The target is the ribonuclease P protein component from Candidatus Schneideria nysicola: MKKFKFAKKLRLLNSKHFSFVLQKYKKFYTQEIMILWRLNMLEYPRIGFLISKKIIKKSHERNRIKRLIREHFRINYLTLPNIDFIIIVKKNIVDLNNHTIKEQLEIIWRRCRQYHILSLD

The starting binder is a nanobody, numbered sequentially along its chain: QVQLVETGGGLVQAGGSLRLSCAASGNTISTYSVGWYRQAPGKQRELVAAIDSDGYTIYADSVQGRFTISRDNAKNAVYLQMNSLTPEDTAVYFCNARKELSGSPGRYYSYWGQGTQVTVSS

In silico complex, binder last:
């Protein structure tokens, strides 16, 4: 039985949350995934999506991609820095199987984990 | 290296006001984002208010309209004005300063103060 749900606190929920990132972000790319990110003022990361009908027309494909990425984030977030992520995808991501998408997500998470919060004495 | 010291906590009656100060030393915090956090017994620490280096402010829903965060870069300090206090505001209040390292995804400095107790009696 699932013991743990994706808490709302880990989501970008409204335009204010998205505007926070969009005002002052950095970018990182894999082949089919772009992330915009910004250091937040919380003690946990958050994730949101900007996946328009212009990019992925079929709603079931948009939902598959969002669900896959949210679930992978949910499993990994305890080791991620306090960053707000906005996920953007290229249209050809719909042609990738779940394993290949997860490999790109691992690249993203691994890059974030290579860096530490520095508190210098 | 940045050291942060919170002052201004204490005991206050419900409906009262307090002003917390977060004084920084060791380096300027003018380019840092600074936040006030609180932790009540048995609860997780939560963000109360934050102000970035450009002056953009964020407030928790529970304090919106009652608390005001401000910064004074000349004094290397950040303040939290707390009005209309209720017993639910009782907590240890911490300040934190964060700064993202240029060009490095996911790397940032983060410094915490030791905290100051705020107790609101009914």
């Amino acid at each position: 039985m699932k013991k743990f749900k994706f808490a709302k606190k880990l989501r970008l929920l409204n335009s204010k949350h998205f505007s926070f990132v969009l005002q002052k972000y950095k970018k990182f790319y894999t082949q089919e995934i772009m992330i915009l990110w910004r250091l937040n003022m919380l003690e946990y990361p958050r994730i949101g999506f900007l996946i328009s009908k212009k990019i992925i027309k079929k709603s079931h494909e948009r939902n598959r991609i969002k669900r896959l990425i949210r679930e992978h984030f949910r499993i990994n977030y305890l080791t991620l820095p306090n960053i707000d992520f906005i996920i953007i995808v290229k249209k050809n991501i719909v042609d990738l199987n779940n394993h290949t998408i997860k490999e790109q997500l691992e690249i993203i998470w691994r890059r974030c984990r290579q860096y530490h919060i520095l508190s210098l004495d | 290296q940045v050291q942060l010291v919170e002052t201004g906590g204490g005991l206050v009656q419900a409906g009262g006001s307090l002003r917390l100060s977060c004084a920084a030393s060791g380096n300027t915090i003018s380019t840092y984002s600074v936040g006030w956090y609180r932790q009540a017994p048995g609860k997780q620490r939560e963000l109360v208010a934050a102000i970035d280096s450009d002056g953009y402010t964020i407030y928790a829903d529970s304090v919106q309209g009652r608390f005001t965060i401000s910064r004074d870069n000349a004094k290397n300090a950040v303040y939290l004005q707390m009005n209309s206090l209720t017993p639910e505001d009782t907590a240890v209040y911490f300040c934190n300063a964060r700064k993202e390292l240029s060009g490095s995804p996911g790397r940032y400095y983060s410094y915490w103060g030791q905290g100051t107790q705020v107790t609101v009696s009914s």

Everything said here about structures and binding comes from computational prediction rather than measurement.

What happens when the binder's CDR3 loop takes S104->E + P105->D + G106->I + Y108->W? The combination is predicted to destabilize the complex severely. Originally, P105 rests against the target's W37, while Y108 lies on target L39 and hydrogen-bonds to N82. The new design has no reliable placement, and the four changes cannot be judged separately. The starting design remains the parent sequence.

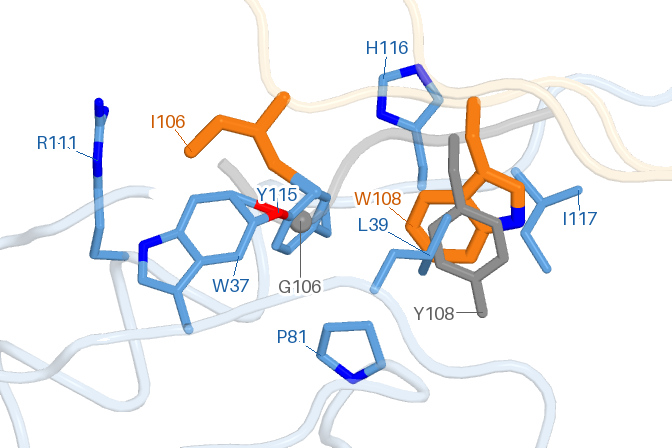
Y108->W and G106->I near target W37, L39 and Y115, with old side chains in gray, new ones in orange and target residues in blue. Only one of the repeated predictions is pictured each time, with dashes for its possible hydrogen bonds; the text follows the consensus of the predictions, so the two can differ.

What does S104->G do alone? It is predicted to stabilize the complex. The serine only grazes the target's Y115, and the glycine just brushes W37 and Y115. The gains come next door, where the backbone of binder G103 now hydrogen-bonds to Y115 and binder P105 reaches target C112. Glycine allows backbone angles that other residues disfavor, which may help the loop settle. This becomes the parent sequence.

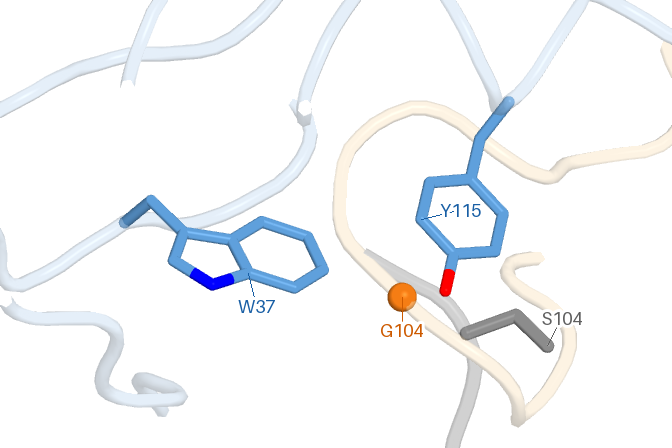
S104->G beside target W37 and Y115.

How does S33->F + I58->L + R98->W + Y108->L fare? The prediction is a strongly destabilized complex, with no dependable binding position. In the parent sequence, S33 in CDR1 and R98 in CDR3 both touch target M41, and I58 in CDR2 meets F20. R98 also hydrogen-bonds to the target backbone at N40 and L42. Tryptophan is unlikely to reproduce those bonds, and leucine cannot keep Y108's bond to N82, so there are several possible causes.

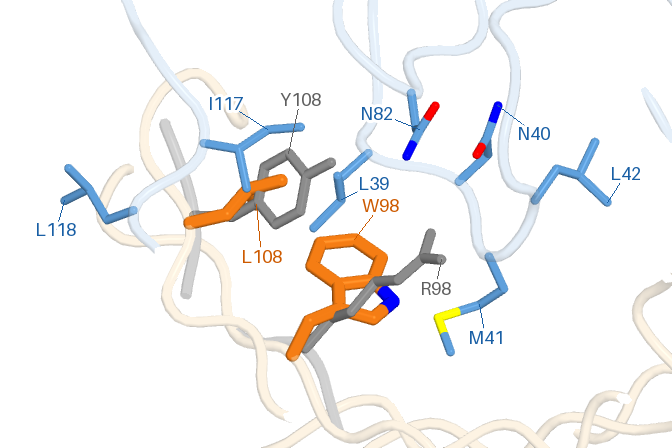
R98->W and Y108->L, overlaid on the earlier design's pose, near target L39, N40, M41, L42 and N82.

What about D52->N, in CDR2? This one change is predicted to destabilize the complex sharply. D52 forms a salt bridge with the target's R38, and with asparagine there the binder's position becomes uncertain. The two side chains are nearly the same shape, so the missing charge probably matters in this background.

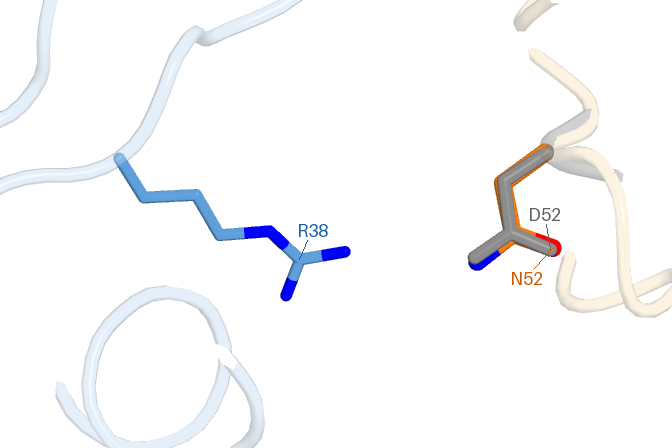
D52->N, overlaid on the earlier design's pose, with target R38.

And if the change is paired, as D52->N + N96->I? The complex is predicted to be destabilized, though less than with D52->N alone. N52 trades the salt bridge for glancing contact with target F20, R38 and M41. At the base of CDR3, where N96 had no consistent contact, I96 skims M41. The binder's Y56 gains contacts with target K16 and F20, and its Y37 with E43, but G103 and P105 lose their hold on Y115 and C112. Isoleucine appears to soften the loss, perhaps by suiting the greasy methionine nearby. The parent sequence still carries only S104->G.

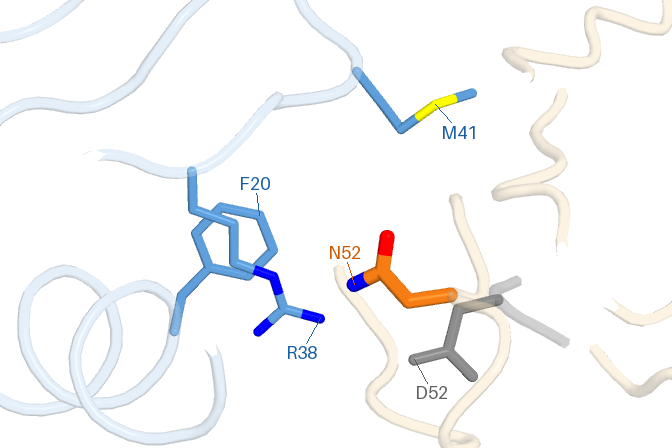
D52->N among target F20, R38 and M41.

What is the effect of Y108->V? A large destabilization of the complex is predicted, and the binder no longer docks convincingly. The tyrosine lays its ring against target L39 and hydrogen-bonds to N82. Valine is hydrophobic too, but it is short and its side chain cannot hydrogen-bond, so it probably does neither job well.

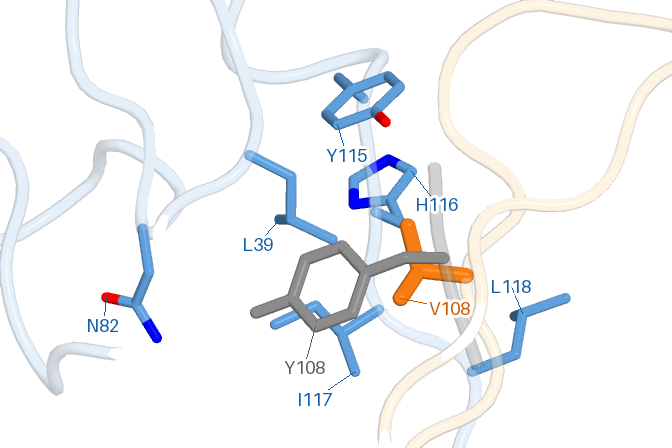
Y108->V with target L39, N82 and Y115 through L118.

Where does V34->I + G104->F + P105->W + Y111->L lead? It is predicted to destabilize the complex greatly. Binder V34 and Y111 have little or no target contact in the parent sequence, whereas P105 nestles against target W37, C112 and Y115. Two large rings at the loop tip may crowd that spot, but no trustworthy arrangement emerges to show it.

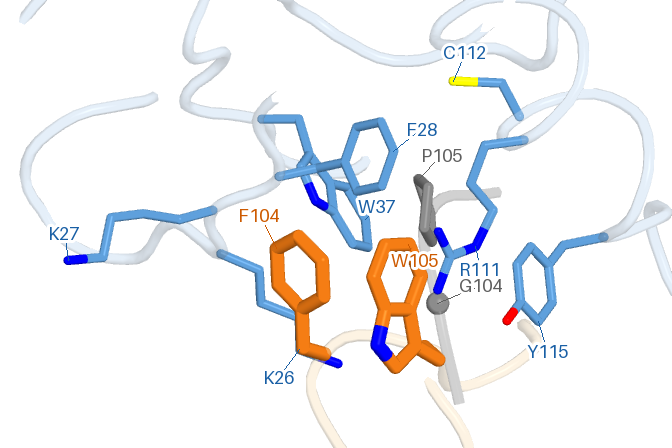
P105->W and G104->F, overlaid on the earlier design's pose, near target F28, W37, C112 and Y115.

What comes of S33->E + G103->N + P105->R + Y109->G? The modelled complex is heavily destabilized, and the binding geometry is unresolved. Charges land where S33 meets target M41 and where P105 meets W37, both largely nonpolar contacts. Binder Y109 loses the ring that lay against target L120, and asparagine may reshape the backbone that G103 offers to Y115. Any of these could contribute.

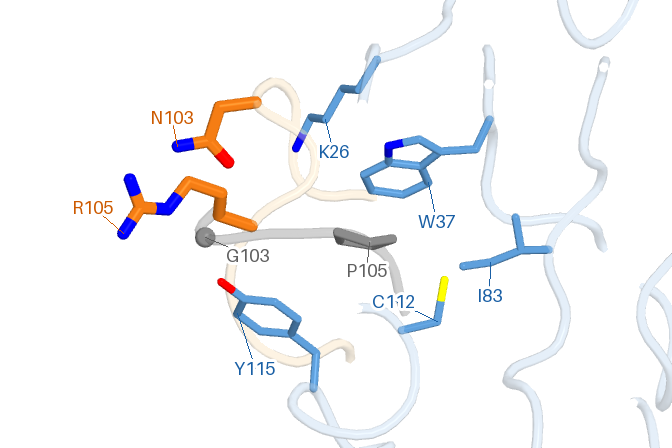
P105->R and G103->N, overlaid on the earlier design's pose, near target W37, C112 and Y115.

How does the CDR3 pair P105->L + S110->T compare? It is predicted to destabilize the complex substantially, leaving the binder without a clear position. Leucine looks like a reasonable partner for the target's W37, C112 and Y115, and binder S110 has no lasting target contact to lose. The contacts do not explain this result.

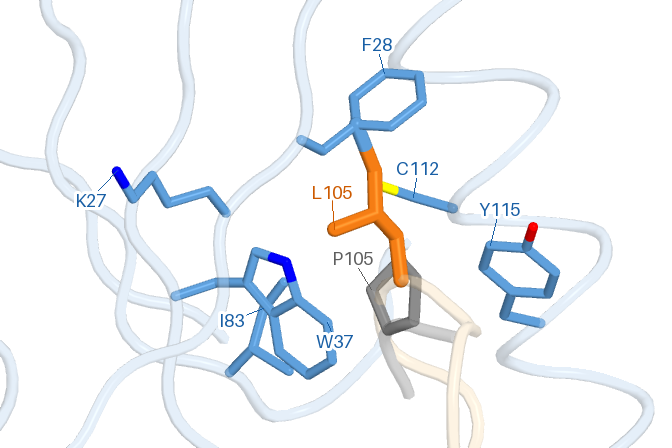
P105->L near target F28, W37, C112 and Y115.

What does P105->F do by itself? The prediction is that it destabilizes the complex. Phenylalanine keeps the contacts with target W37 and C112 and adds R111, while binder Y56 picks up target Q23. However, position 105 no longer leans on Y115, and the hydrogen bond from binder G103 to Y115 disappears. The ring seems to shift the loop without making up for what is lost.

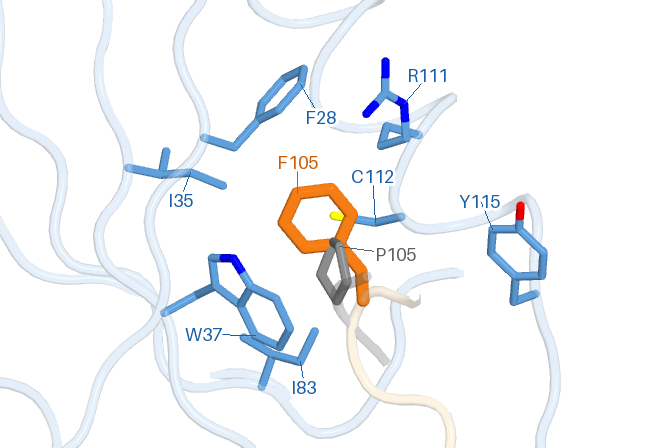
P105->F with target W37, R111, C112 and Y115.

What happens with G104->W + R107->L? Together they are predicted to destabilize the complex. Where glycine hardly touched the target, tryptophan presses against W37, R111 and Y115. Position 107 moves from target Y115 and L118 to H116 and L118, and binder S110 gains a backbone hydrogen bond to S119. Meanwhile G103's bond to Y115 is lost, as are P105's contacts with C112 and Y115. The new contacts apparently come at the expense of the neighbors' fit.

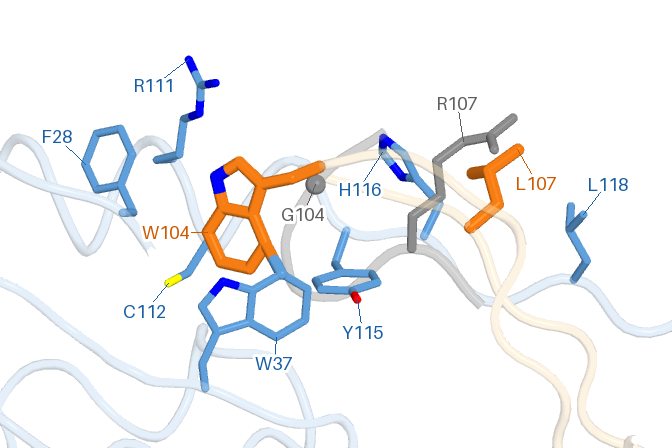
R107->L and G104->W near target W37, R111, Y115, H116 and L118.

How does the binder respond to G35->V + E100->Y + G104->Y + G106->W? A major destabilization of the complex is predicted, with no credible docking. E100 in CDR3 normally forms a salt bridge with target K26 and touches W37 and L39, and tyrosine removes its charge. The three glycines all sit close to the target, G35 by M41 and the others by W37 and Y115, so there may be little room for larger residues.

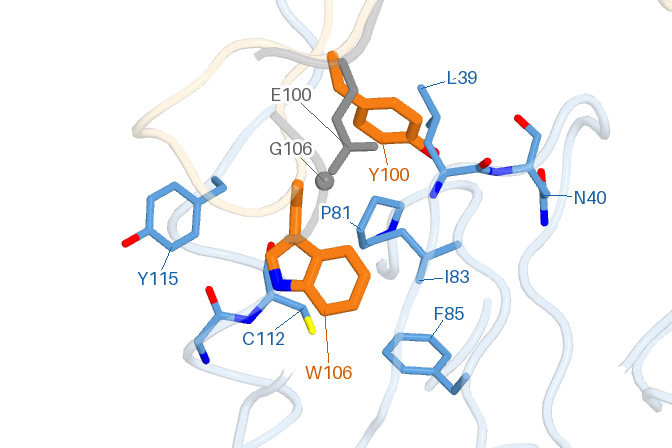
G106->W and E100->Y, overlaid on the earlier design's pose, near target L39, P81, I83 and Y115.

What about G104->L + Y108->F? This pair is predicted to destabilize the complex badly, and the binder's placement cannot be trusted. Phenylalanine retains the ring that met target L39 but lacks the hydroxyl, a likely partner for N82. Leucine also replaces the flexible glycine beside target W37 and Y115, so the hydroxyl's own worth remains unknown.

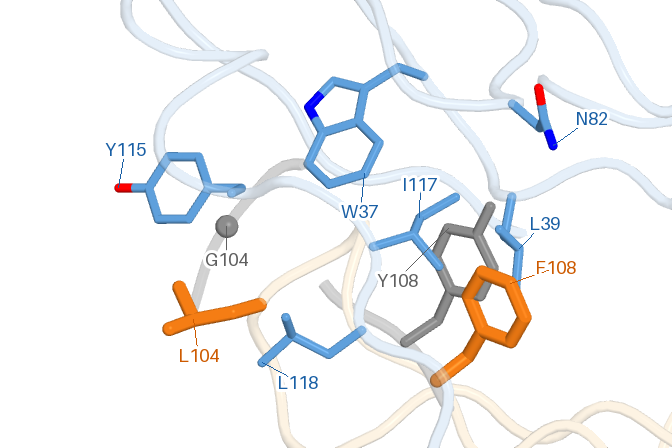
Y108->F and G104->L near target W37, L39, N82 and Y115.

What follows from Y56->F + G106->E + R107->L + Y111->F? The set is predicted to destabilize the complex considerably. F56 meets target Q23, where tyrosine only grazed K16. E106 turns glycine's light contacts into a firmer one with target Y115 and a backbone hydrogen bond with H116, L107 lies against H116 and L118, and binder F111 stays out of steady contact. The binder loses G103's bond to Y115 and W112's contact with target E43. These exchanges do not obviously account for so large a drop.

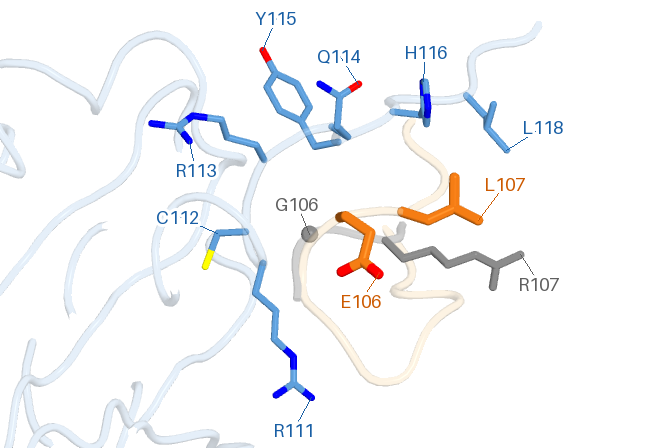
G106->E and R107->L along target R111 through H116 and L118.

What does G35->F + E100->P + P105->S + Y109->F bring? In the prediction it deeply destabilizes the complex, and no well-defined binding mode remains. Proline at 100 gives up the salt bridge to target K26 and constrains the backbone, while serine at 105 offers little to W37. F35 adds bulk beside target M41, and F109 alters the ring that met L120. No single change can be blamed.

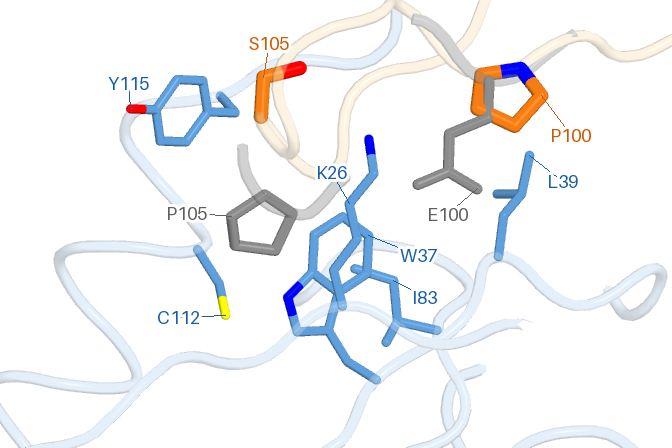
E100->P and P105->S, overlaid on the earlier design's pose, near target K26, W37, L39 and Y115.

What is the result of Y108->N alone? It is predicted to destabilize the complex drastically, with the binder's position again in doubt. Asparagine can hydrogen-bond, but it probably lacks the reach and surface to serve both target N82 and L39. Taken with valine, this suggests that neither a small polar nor a small greasy residue can stand in for tyrosine.

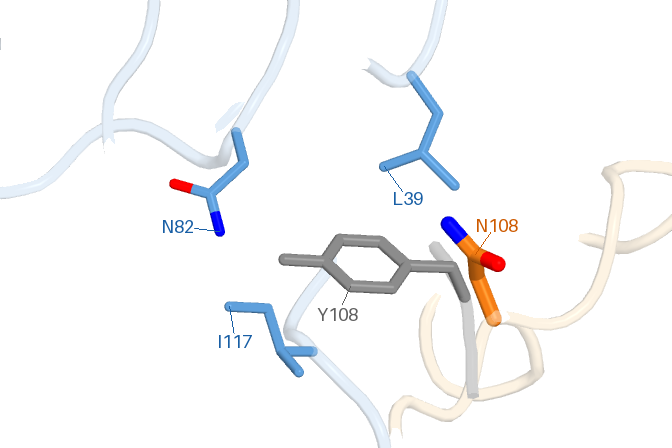
Y108->N, overlaid on the earlier design's pose, with target L39, N82 and I117.

How does S102->P + P105->I turn out? These changes are predicted to stabilize the complex. I105 keeps target W37 and C112, leaves Y115, and extends to F28, I35 and R111. S102 only brushed target K26, and P102 has no steady contact, though it may stiffen CDR3. The broader hydrophobic fit plausibly outweighs the loss of G103's bond to Y115, I58's contact with F20 and E100's with L39. Since leucine and phenylalanine at 105 fared worse, shape or help from P102 probably matters. Both changes join the parent sequence.

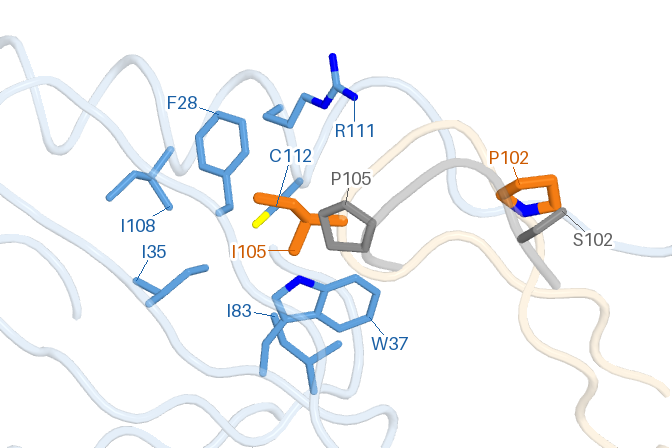
P105->I and S102->P near target F28, I35, W37, R111 and C112.

What happens when that parent sequence takes S33->G + D52->N + I58->Q + N96->I? The complex is predicted to be stabilized. G33 loosens serine's contact with target M41, I96 skims M41 as N96 did, and Q58, previously out of steady contact, just reaches L42. N52 again gives up the salt bridge to target R38, but this time binder D54 takes it over, which may explain why the change is tolerated. Framework residues Y37 and R45 settle against target E43 as W112 leaves it, and I105 loses target I35. All four changes are kept, with no way to apportion the credit.

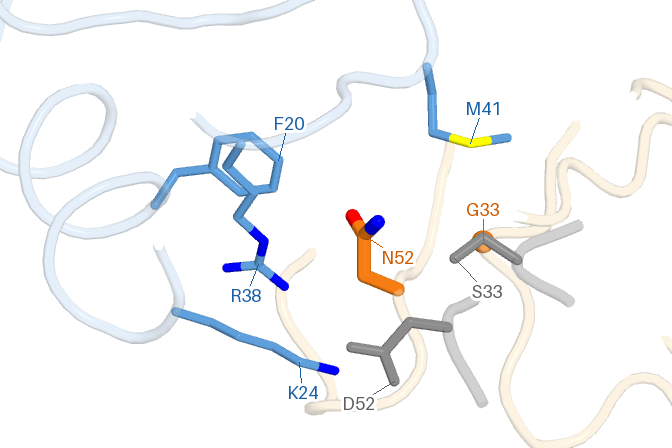
D52->N and S33->G near target F20, K24, R38 and M41.

This last design is the best overall, with a confidently modelled interface and a complex predicted to be far more stable than at the start. It carries S33->G + D52->N + I58->Q + N96->I + S102->P + S104->G + P105->I: QVQLVETGGGLVQAGGSLRLSCAASGNTISTYGVGWYRQAPGKQRELVAAINSDGYTQYADSVQGRFTISRDNAKNAVYLQMNSLTPEDTAVYFCIARKELPGGIGRYYSYWGQGTQVTVSS

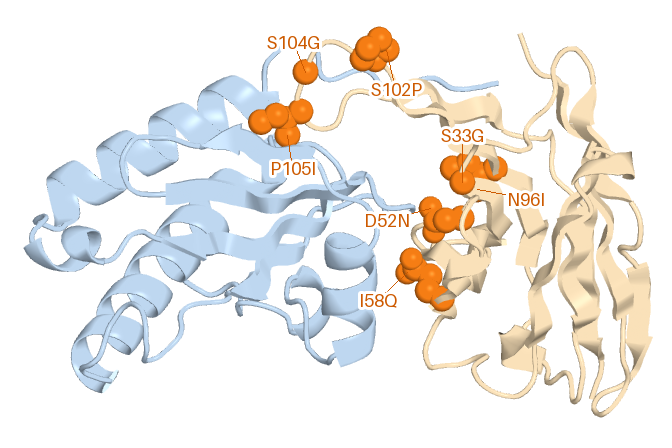
The final complex, with the target in pale blue, the binder in pale orange and side chains that differ from the start as orange spheres.

The predictions favor a binder that wraps the target's L39 to E43 stretch. Binder L47 and A50 give M41 a nonpolar surface, Y37 and R98 hydrogen-bond to the target backbone, and R45 pairs with E43. The target's basic residues are met by acids, E100 for K26 and an aspartate in CDR2 for R38, while binder Y56 and T57 hydrogen-bond to K16.

In CDR3, the predictions favor tyrosine at 108 to span target L39 and N82, glycine at 104, and isoleucine at 105, tested together with proline at 102, against the patch formed by target F28, W37, R111 and C112. They argue against shrinking Y108 or leaving R38 without an acidic partner. Every design with a large aromatic residue at 104 through 106, or a charge at 105, is also predicted to be less stable than its parent sequence, although most of those carry other changes too.